# Shaping a minibinder against TIM8

The starting design is a helical minibinder of 84 residues that lays its second and third helices against TIM8, a mitochondrial import inner membrane translocase subunit from Cryptococcus neoformans.

Target sequence: MSAPTSIPALDEASKKELESFLEQEQAKAKLQASIHELTNTCWNTCITGGISSKFSKSEAQCLENCVDRFLDSSLYIVRQIEAQKQQI

Starting design: MSKEELLEKRKEELKKEIEELKKEFEKAGLDFLAEALEDFRDELFDFIERIVDPYDIDEEEFERLKKVSDAFLEIYRFIKKELN

In silico complex, binder last:
Amino acid sequence: MSAPTSIPALDEASKKELESFLEQEQAKAKLQASIHELTNTCWNTCITGGISSKFSKSEAQCLENCVDRFLDSSLYIVRQIEAQKQQI
Amino acid sequence: MSKEELLEKRKEELKKEIEELKKEFEKAGLDFLAEALEDFRDELFDFIERIVDPYDIDEEEFERLKKVSDAFLEIYRFIKKELN
Repeated sequence: MSAPTSIPALDEASKKELESFLEQEQAKAKLQASIHELTNTCWNTCITGGISSKFSKSEAQCLENCVDRFLDSSLYIVRQIEAQKQQI
Repeated sequence: MSKEELLEKRKEELKKEIEELKKEFEKAGLDFLAEALEDFRDELFDFIERIVDPYDIDEEEFERLKKVSDAFLEIYRFIKKELN
């Protein structure tokens, strides 16, 4: 068997391209997961009435406030996705 | 229009808007958001079926449902606006 084998490293441009792709994919996954978690969190937090209860004004207001709270988080994640696109 | 018909009309409006948003995300190359919208659609309709009785919904309850469902869609409208 010949001399010790080394695996050629990816060149720096290829490494940066791969890293950028992985970061973008992670940001997309985080956004999707955050939206799903938001939906579940808002339902579970705000819907407190029993089976026979009407959908109340206070439950509706709670849901609207819950959504408003998470819009700022969505903006932050969208800006991360936008920043990674511009690196290309 | 009967209360049941009003709720079905609202569901159809939501389906149309969700499908329109999905197509716009697909056109923009944001397929992961189109997939999230399908999941959201299923969760939203399950919520509607749990929170209101179509045979005993009053106008105030219907207007609250309409406003809340619009608020949840604003998340996706906001994302579409920011990524376009």

Binder Phe47, Ile51, Val68 and Phe72 cover a hydrophobic patch that includes target Trp43, Phe55 and Leu63. Binder Arg64 hydrogen-bonds to the backbone of target Phe55, while binder Asp56 and Glu61 form salt bridges with target Lys54.

All structures and outcomes here are computed predictions, not measurements. Each candidate is compared with its parent, the best design so far.

## 1. R64F/F78E

What happens when helix 3 trades arginine for phenylalanine, and phenylalanine for glutamate?

Prediction: Binding is expected to weaken greatly. Phe64 cannot make arginine's hydrogen bond, and Glu78 puts a charge where a ring met target Leu71 and Leu75. Either could be costly, but the new complex cannot be placed reliably.

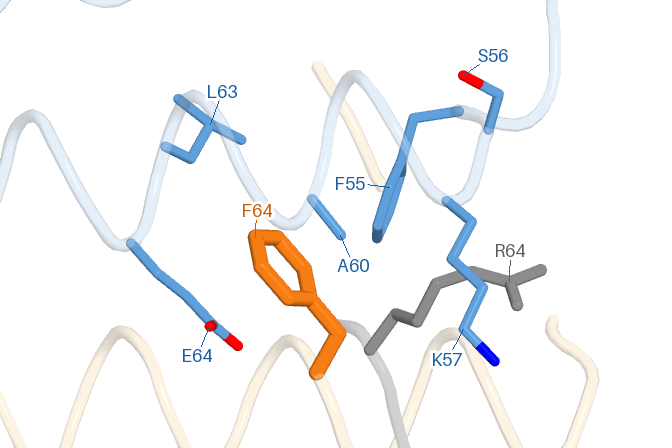
R64F near target Phe55, Ser56 and Lys57, with the old side chain gray, the new one orange and target residues blue. Each close-up shows one of several predicted models, with close polar atoms joined by dashes; some don't hold up in repeat predictions, and the text doesn't count them.

## 2. I51F

Does a larger hydrophobic side chain suit position 51?

Prediction: The candidate scores level with the parent, which stays. Binder residue 51 leaves target Ile47 and Phe55 for target Gly50 and Ile51, adding a backbone hydrogen bond to Ser53. Binder Phe72 loses packing, which may offset the gains.

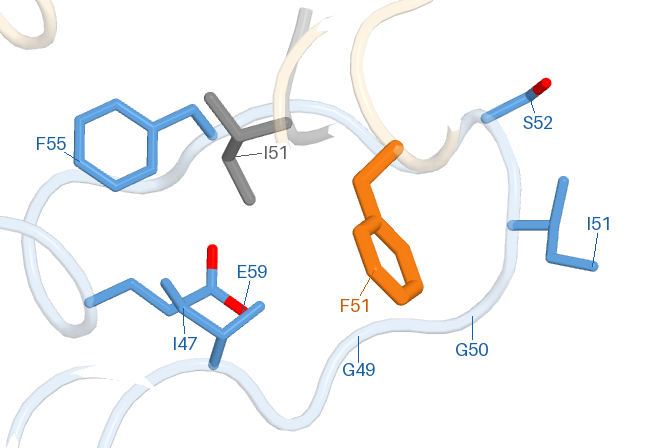
I51F beside target Ile47, Gly50, Ile51 and Phe55.

## 3. V68N/F72I

How do asparagine and isoleucine fare midway along helix 3?

Prediction: This candidate is far less likely to bind, by the model. The original pair covers target Trp43, Phe55, Leu63 and their neighbors. A polar amide and a smaller hydrophobe plausibly cover them poorly, though the new pose is too uncertain to tell.

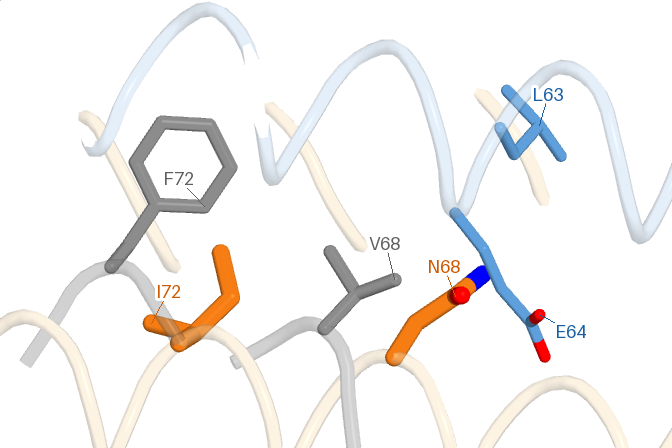
V68N/F72I near target Leu63 and Glu64, with the old binder overlaid on the new pose.

## 4. E43D/E61T

What follows from replacing two glutamates with shorter residues?

Prediction: Modelled binding is about unchanged, and the parent stays. Asp43 hydrogen-bonds to target His36, which glutamate only grazed. Thr61 gives up the salt bridge to target Lys54 and the hydrogen bond to Phe55, so gain and loss may cancel.

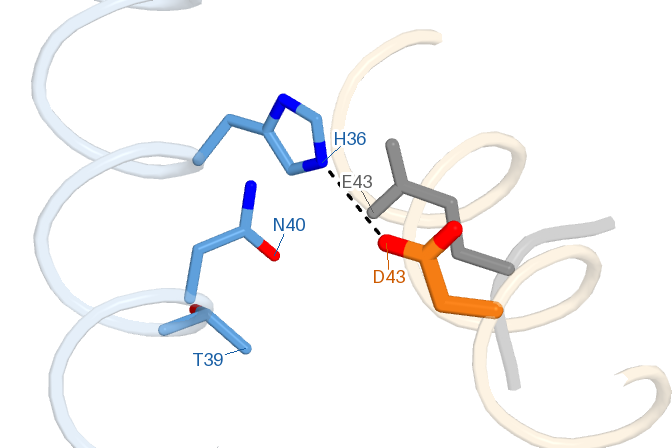
E43D beside target His36, Thr39 and Asn40.

## 5. E43Y/Y76I

What if helix 2 gains a tyrosine and helix 3 loses one?

Prediction: The result is inferior by the score. In the parent, Glu43 only brushes the target and Tyr76 rests on target Ile35. Without a dependable new pose, contacts cannot explain the decline.

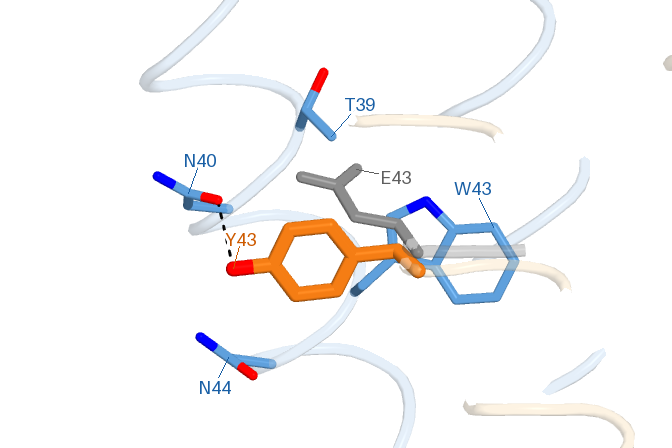
E43Y near target Thr39, Asn40 and Trp43, with the old binder overlaid on the new pose.

## 6. F32I/R64Q

Can isoleucine and glutamine stand in at these sites?

Prediction: The pair is predicted to weaken binding sharply. Phe32 originally meets target Lys28, and Arg64 lies along target Phe55, Ser56 and Lys57. The shorter replacements may lack the reach, but no trustworthy pose emerges to check this.

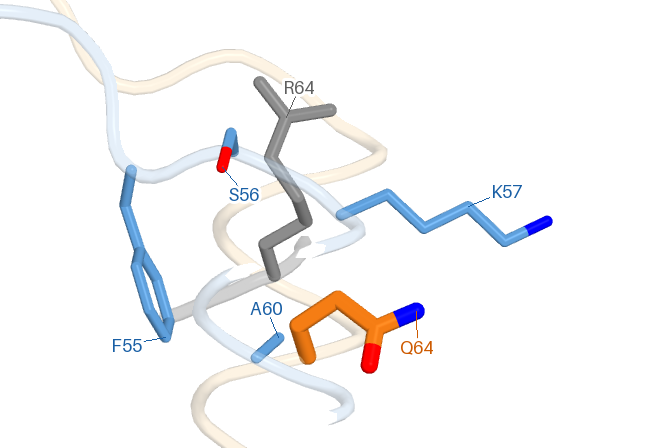
R64Q beside target Phe55, Ser56, Lys57 and Ala60.

## 7. E43D/A71K

How does Asp43 fare alongside a lysine on helix 3?

Prediction: This candidate scores above the parent and replaces it. Where Ala71 hardly reached the target, Lys71 lies against target Glu64 and Val67 and forms a salt bridge with Asp68. Asp43 settles against target Trp43. A long, positive side chain seems suited to this acidic stretch, although neither substitution is tested alone.

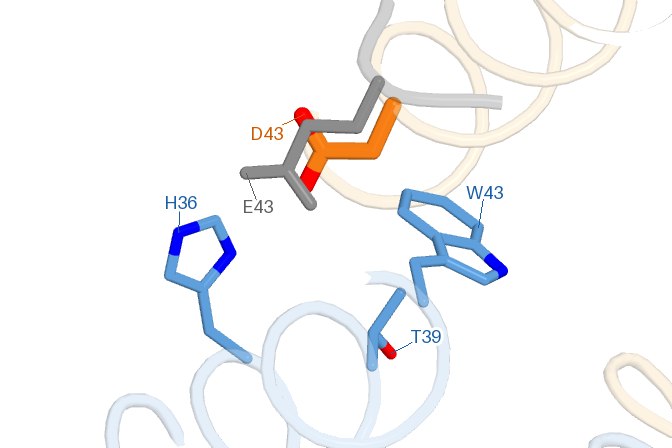
E43D beside target His36, Thr39 and Trp43.

## 8. S2T/D39I

Does it matter if two residues lacking steady target contacts change?

Prediction: The score hardly moves, so neither is kept. Thr2 remains off the interface. Ile39 reaches target His36, but binder Phe47 loses target Ile47, perhaps evening things out.

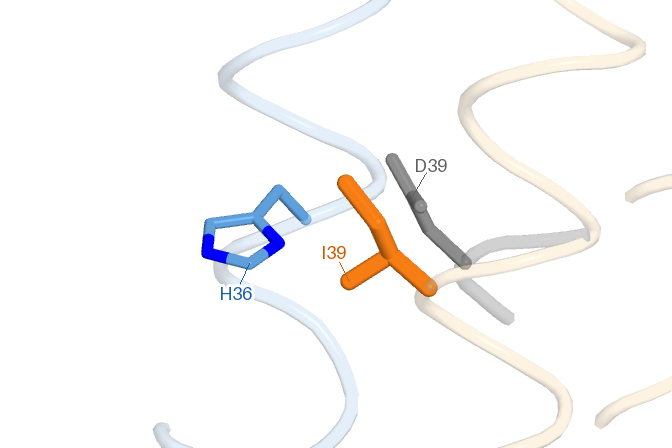
D39I beside target His36.

## 9. D39I/P54F/I57L/E61G

What if Ile39 accompanies changes around the turn between helices 2 and 3?

Prediction: The candidate is expected to be a stronger binder and becomes the parent. Pro54 made no lasting contact, whereas Phe54 nestles against target Trp43, Ile47 and the loop from Gly49 to Ile51, with a backbone hydrogen bond to Ser52. Leu57 meets target Phe55, Ile39 meets target His36, and Gly61 surrenders the salt bridge to target Lys54. Added hydrophobic burial probably outweighs that loss, though credit belongs to the whole set.

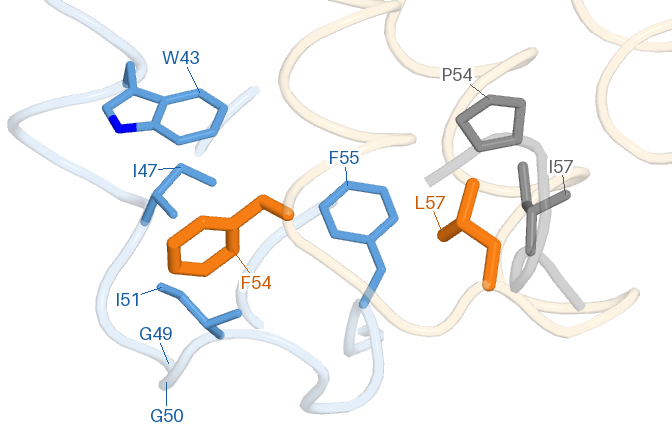
P54F/I57L near target Trp43, Ile47 and Phe55, with the old binder overlaid on the new pose.

## 10. I51A/F54Y/R64Q/V68N

How does this region respond to smaller or more polar side chains?

Prediction: Binding is predicted to weaken. Ala51 keeps its partners, and Tyr54 hydrogen-bonds to the backbone of target Gly49 but covers less of that loop. Gln64 loses the hydrogen bond to target Phe55, and Asn68 loses target Ala60. These losses may add up.

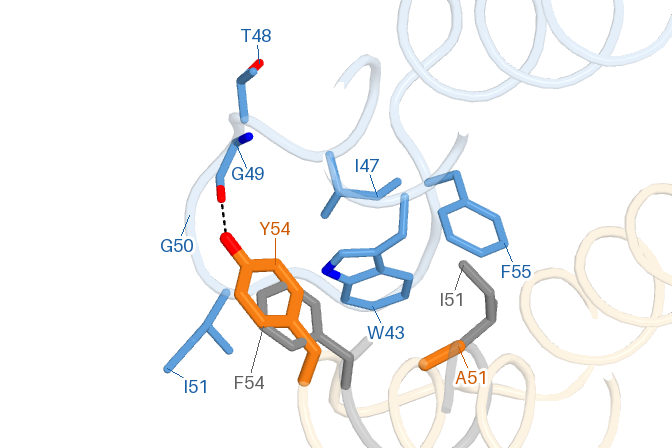
I51A/F54Y beside target Trp43, Ile47, Gly49 and Phe55.

## 11. F72D/F78L

What comes of replacing two rings on helix 3?

Prediction: The design scores below the parent. Phe72 touched target Leu38, Thr39, Cys42 and Val67, of which Asp72 keeps only Val67. Leu78 loses target Leu75 and merely skims Leu71. Thinner packing and a charge on a largely nonpolar surface are likely causes.

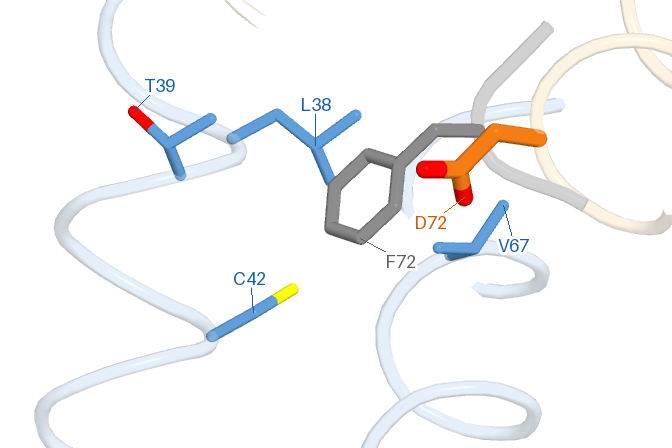
F72D beside target Leu38, Thr39, Cys42 and Val67.

## 12. I75S/Y76W

What if one side chain shrinks while its neighbor grows?

Prediction: The model finds binding about equally likely, and the parent stays. Ser75 keeps target Leu71 but loses Val67 and Phe70. Trp76 holds target Ile35 and picks up Phe70, possibly compensating.

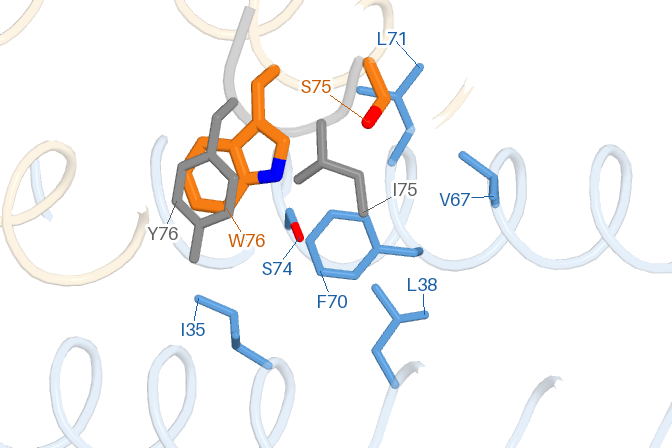
I75S/Y76W beside target Ile35, Val67, Phe70 and Leu71.

## 13. Y76F

Does removing this tyrosine's hydroxyl matter?

Prediction: The substitution is predicted to strengthen binding and is carried forward. Both rings rest on target Ile35, so that contact alone does not explain the gain. A less polar ring may seat better, consistent with binder Phe40 now reaching target Thr39 and binder Ile79 reaching target Leu31.

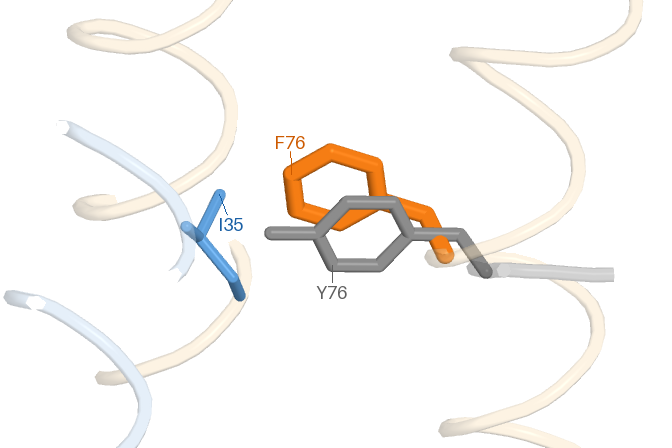
Y76F beside target Ile35.

## 14. F45Y

What does adding a hydroxyl on helix 2 do?

Prediction: The candidate roughly ties with the parent and is not kept. Neither ring makes steady contact with the target, which probably explains the indifference.

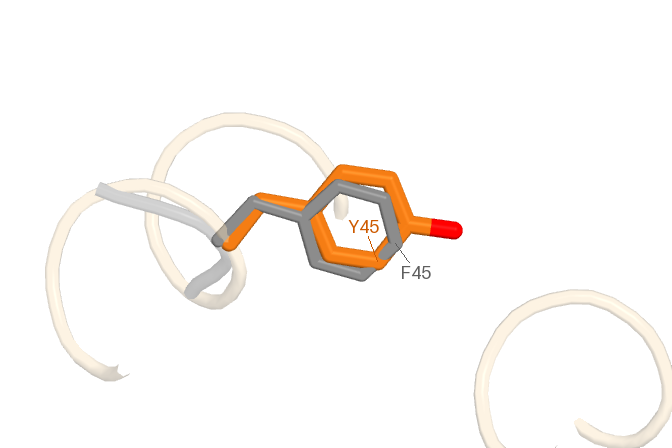
F45Y, with no target residue near enough to draw.

## 15. L44Y/L65W/K71Y/F72L

How does redistributing aromatic side chains play out?

Prediction: This design is far inferior by the score. Tyr71 replaces the salt bridge to target Asp68 with a hydrogen bond. Leu72 gains target Phe70 but loses Leu38, Thr39 and Cys42. Trp65 leans on target Phe55, while Tyr44 finds no stable partner. The losses at 71 and 72 are plausible causes, though neither is isolated.

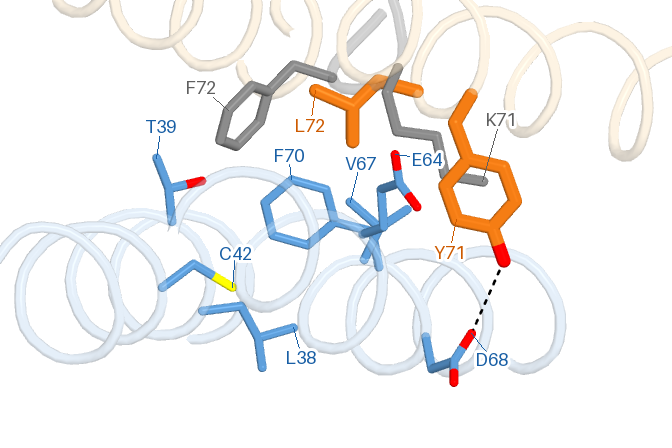
K71Y/F72L near target Leu38, Cys42, Val67, Asp68 and Phe70.

## 16. E82P

What does proline do near the end of helix 3?

Prediction: A weaker binder is expected, so the parent stays. Pro82 keeps glutamate's contact with target Val78 but loses Leu75, and binder Ile75 slips off target Leu38 and Leu71. Proline lacks a backbone amide hydrogen and may distort the helix.

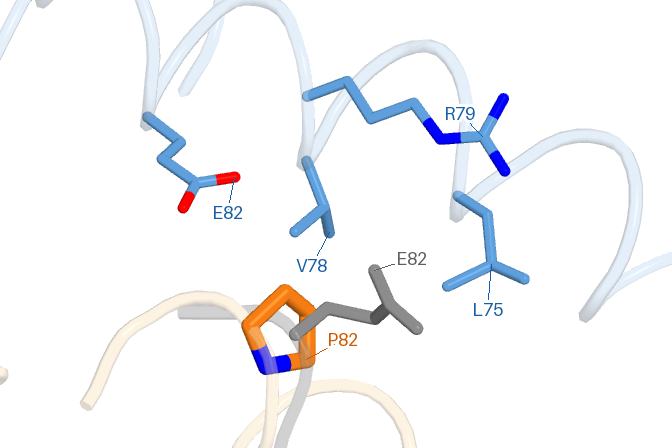
E82P beside target Leu75, Val78 and Arg79.

## The resulting design

The best design is candidate 13, which carries D39I/E43D/P54F/I57L/E61G/A71K/Y76F. It scores far above the start, and its interface is predicted with confidence.

Final sequence: MSKEELLEKRKEELKKEIEELKKEFEKAGLDFLAEALEIFRDDLFDFIERIVDFYDLDEEGFERLKKVSDKFLEIFRFIKKELN

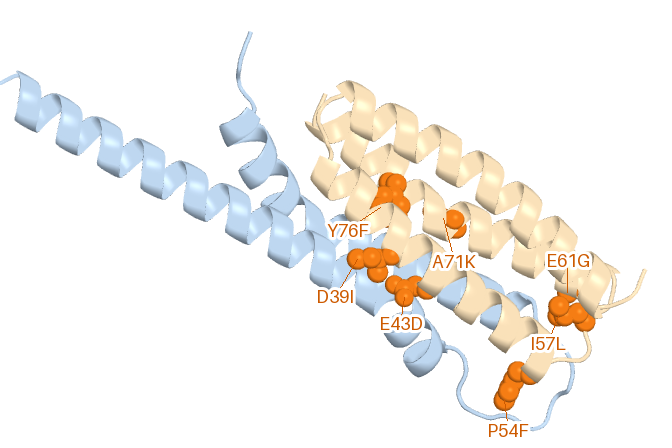
The whole final complex, with the target pale blue, the binder pale orange and side chains that differ from the start as orange spheres.

## What TIM8 wants from a binder

The predictions favor a broad hydrophobic face. Binder Phe47, Ile51 and Phe54 surround target Trp43, with binder Leu57 on target Phe55. Along helix 3, they favor nonpolar Val68 on target Leu63 and phenylalanines at binder positions 72, 76 and 78, facing target Cys42, Ile35 and Leu71 respectively.

The favored polar residues have specific partners: binder Arg64 with the backbone of target Phe55, binder Lys71 with target Asp68, and binder Asp43 with target His36. Binder Glu61 appears dispensable, and position 45 accepts either ring tried.

The predictions discourage proline at binder position 82 and replacing binder Arg64, Val68, Phe72 or Phe78. Every candidate altering one of those four scores lower, although each also carries other substitutions, so the individual costs remain inferred.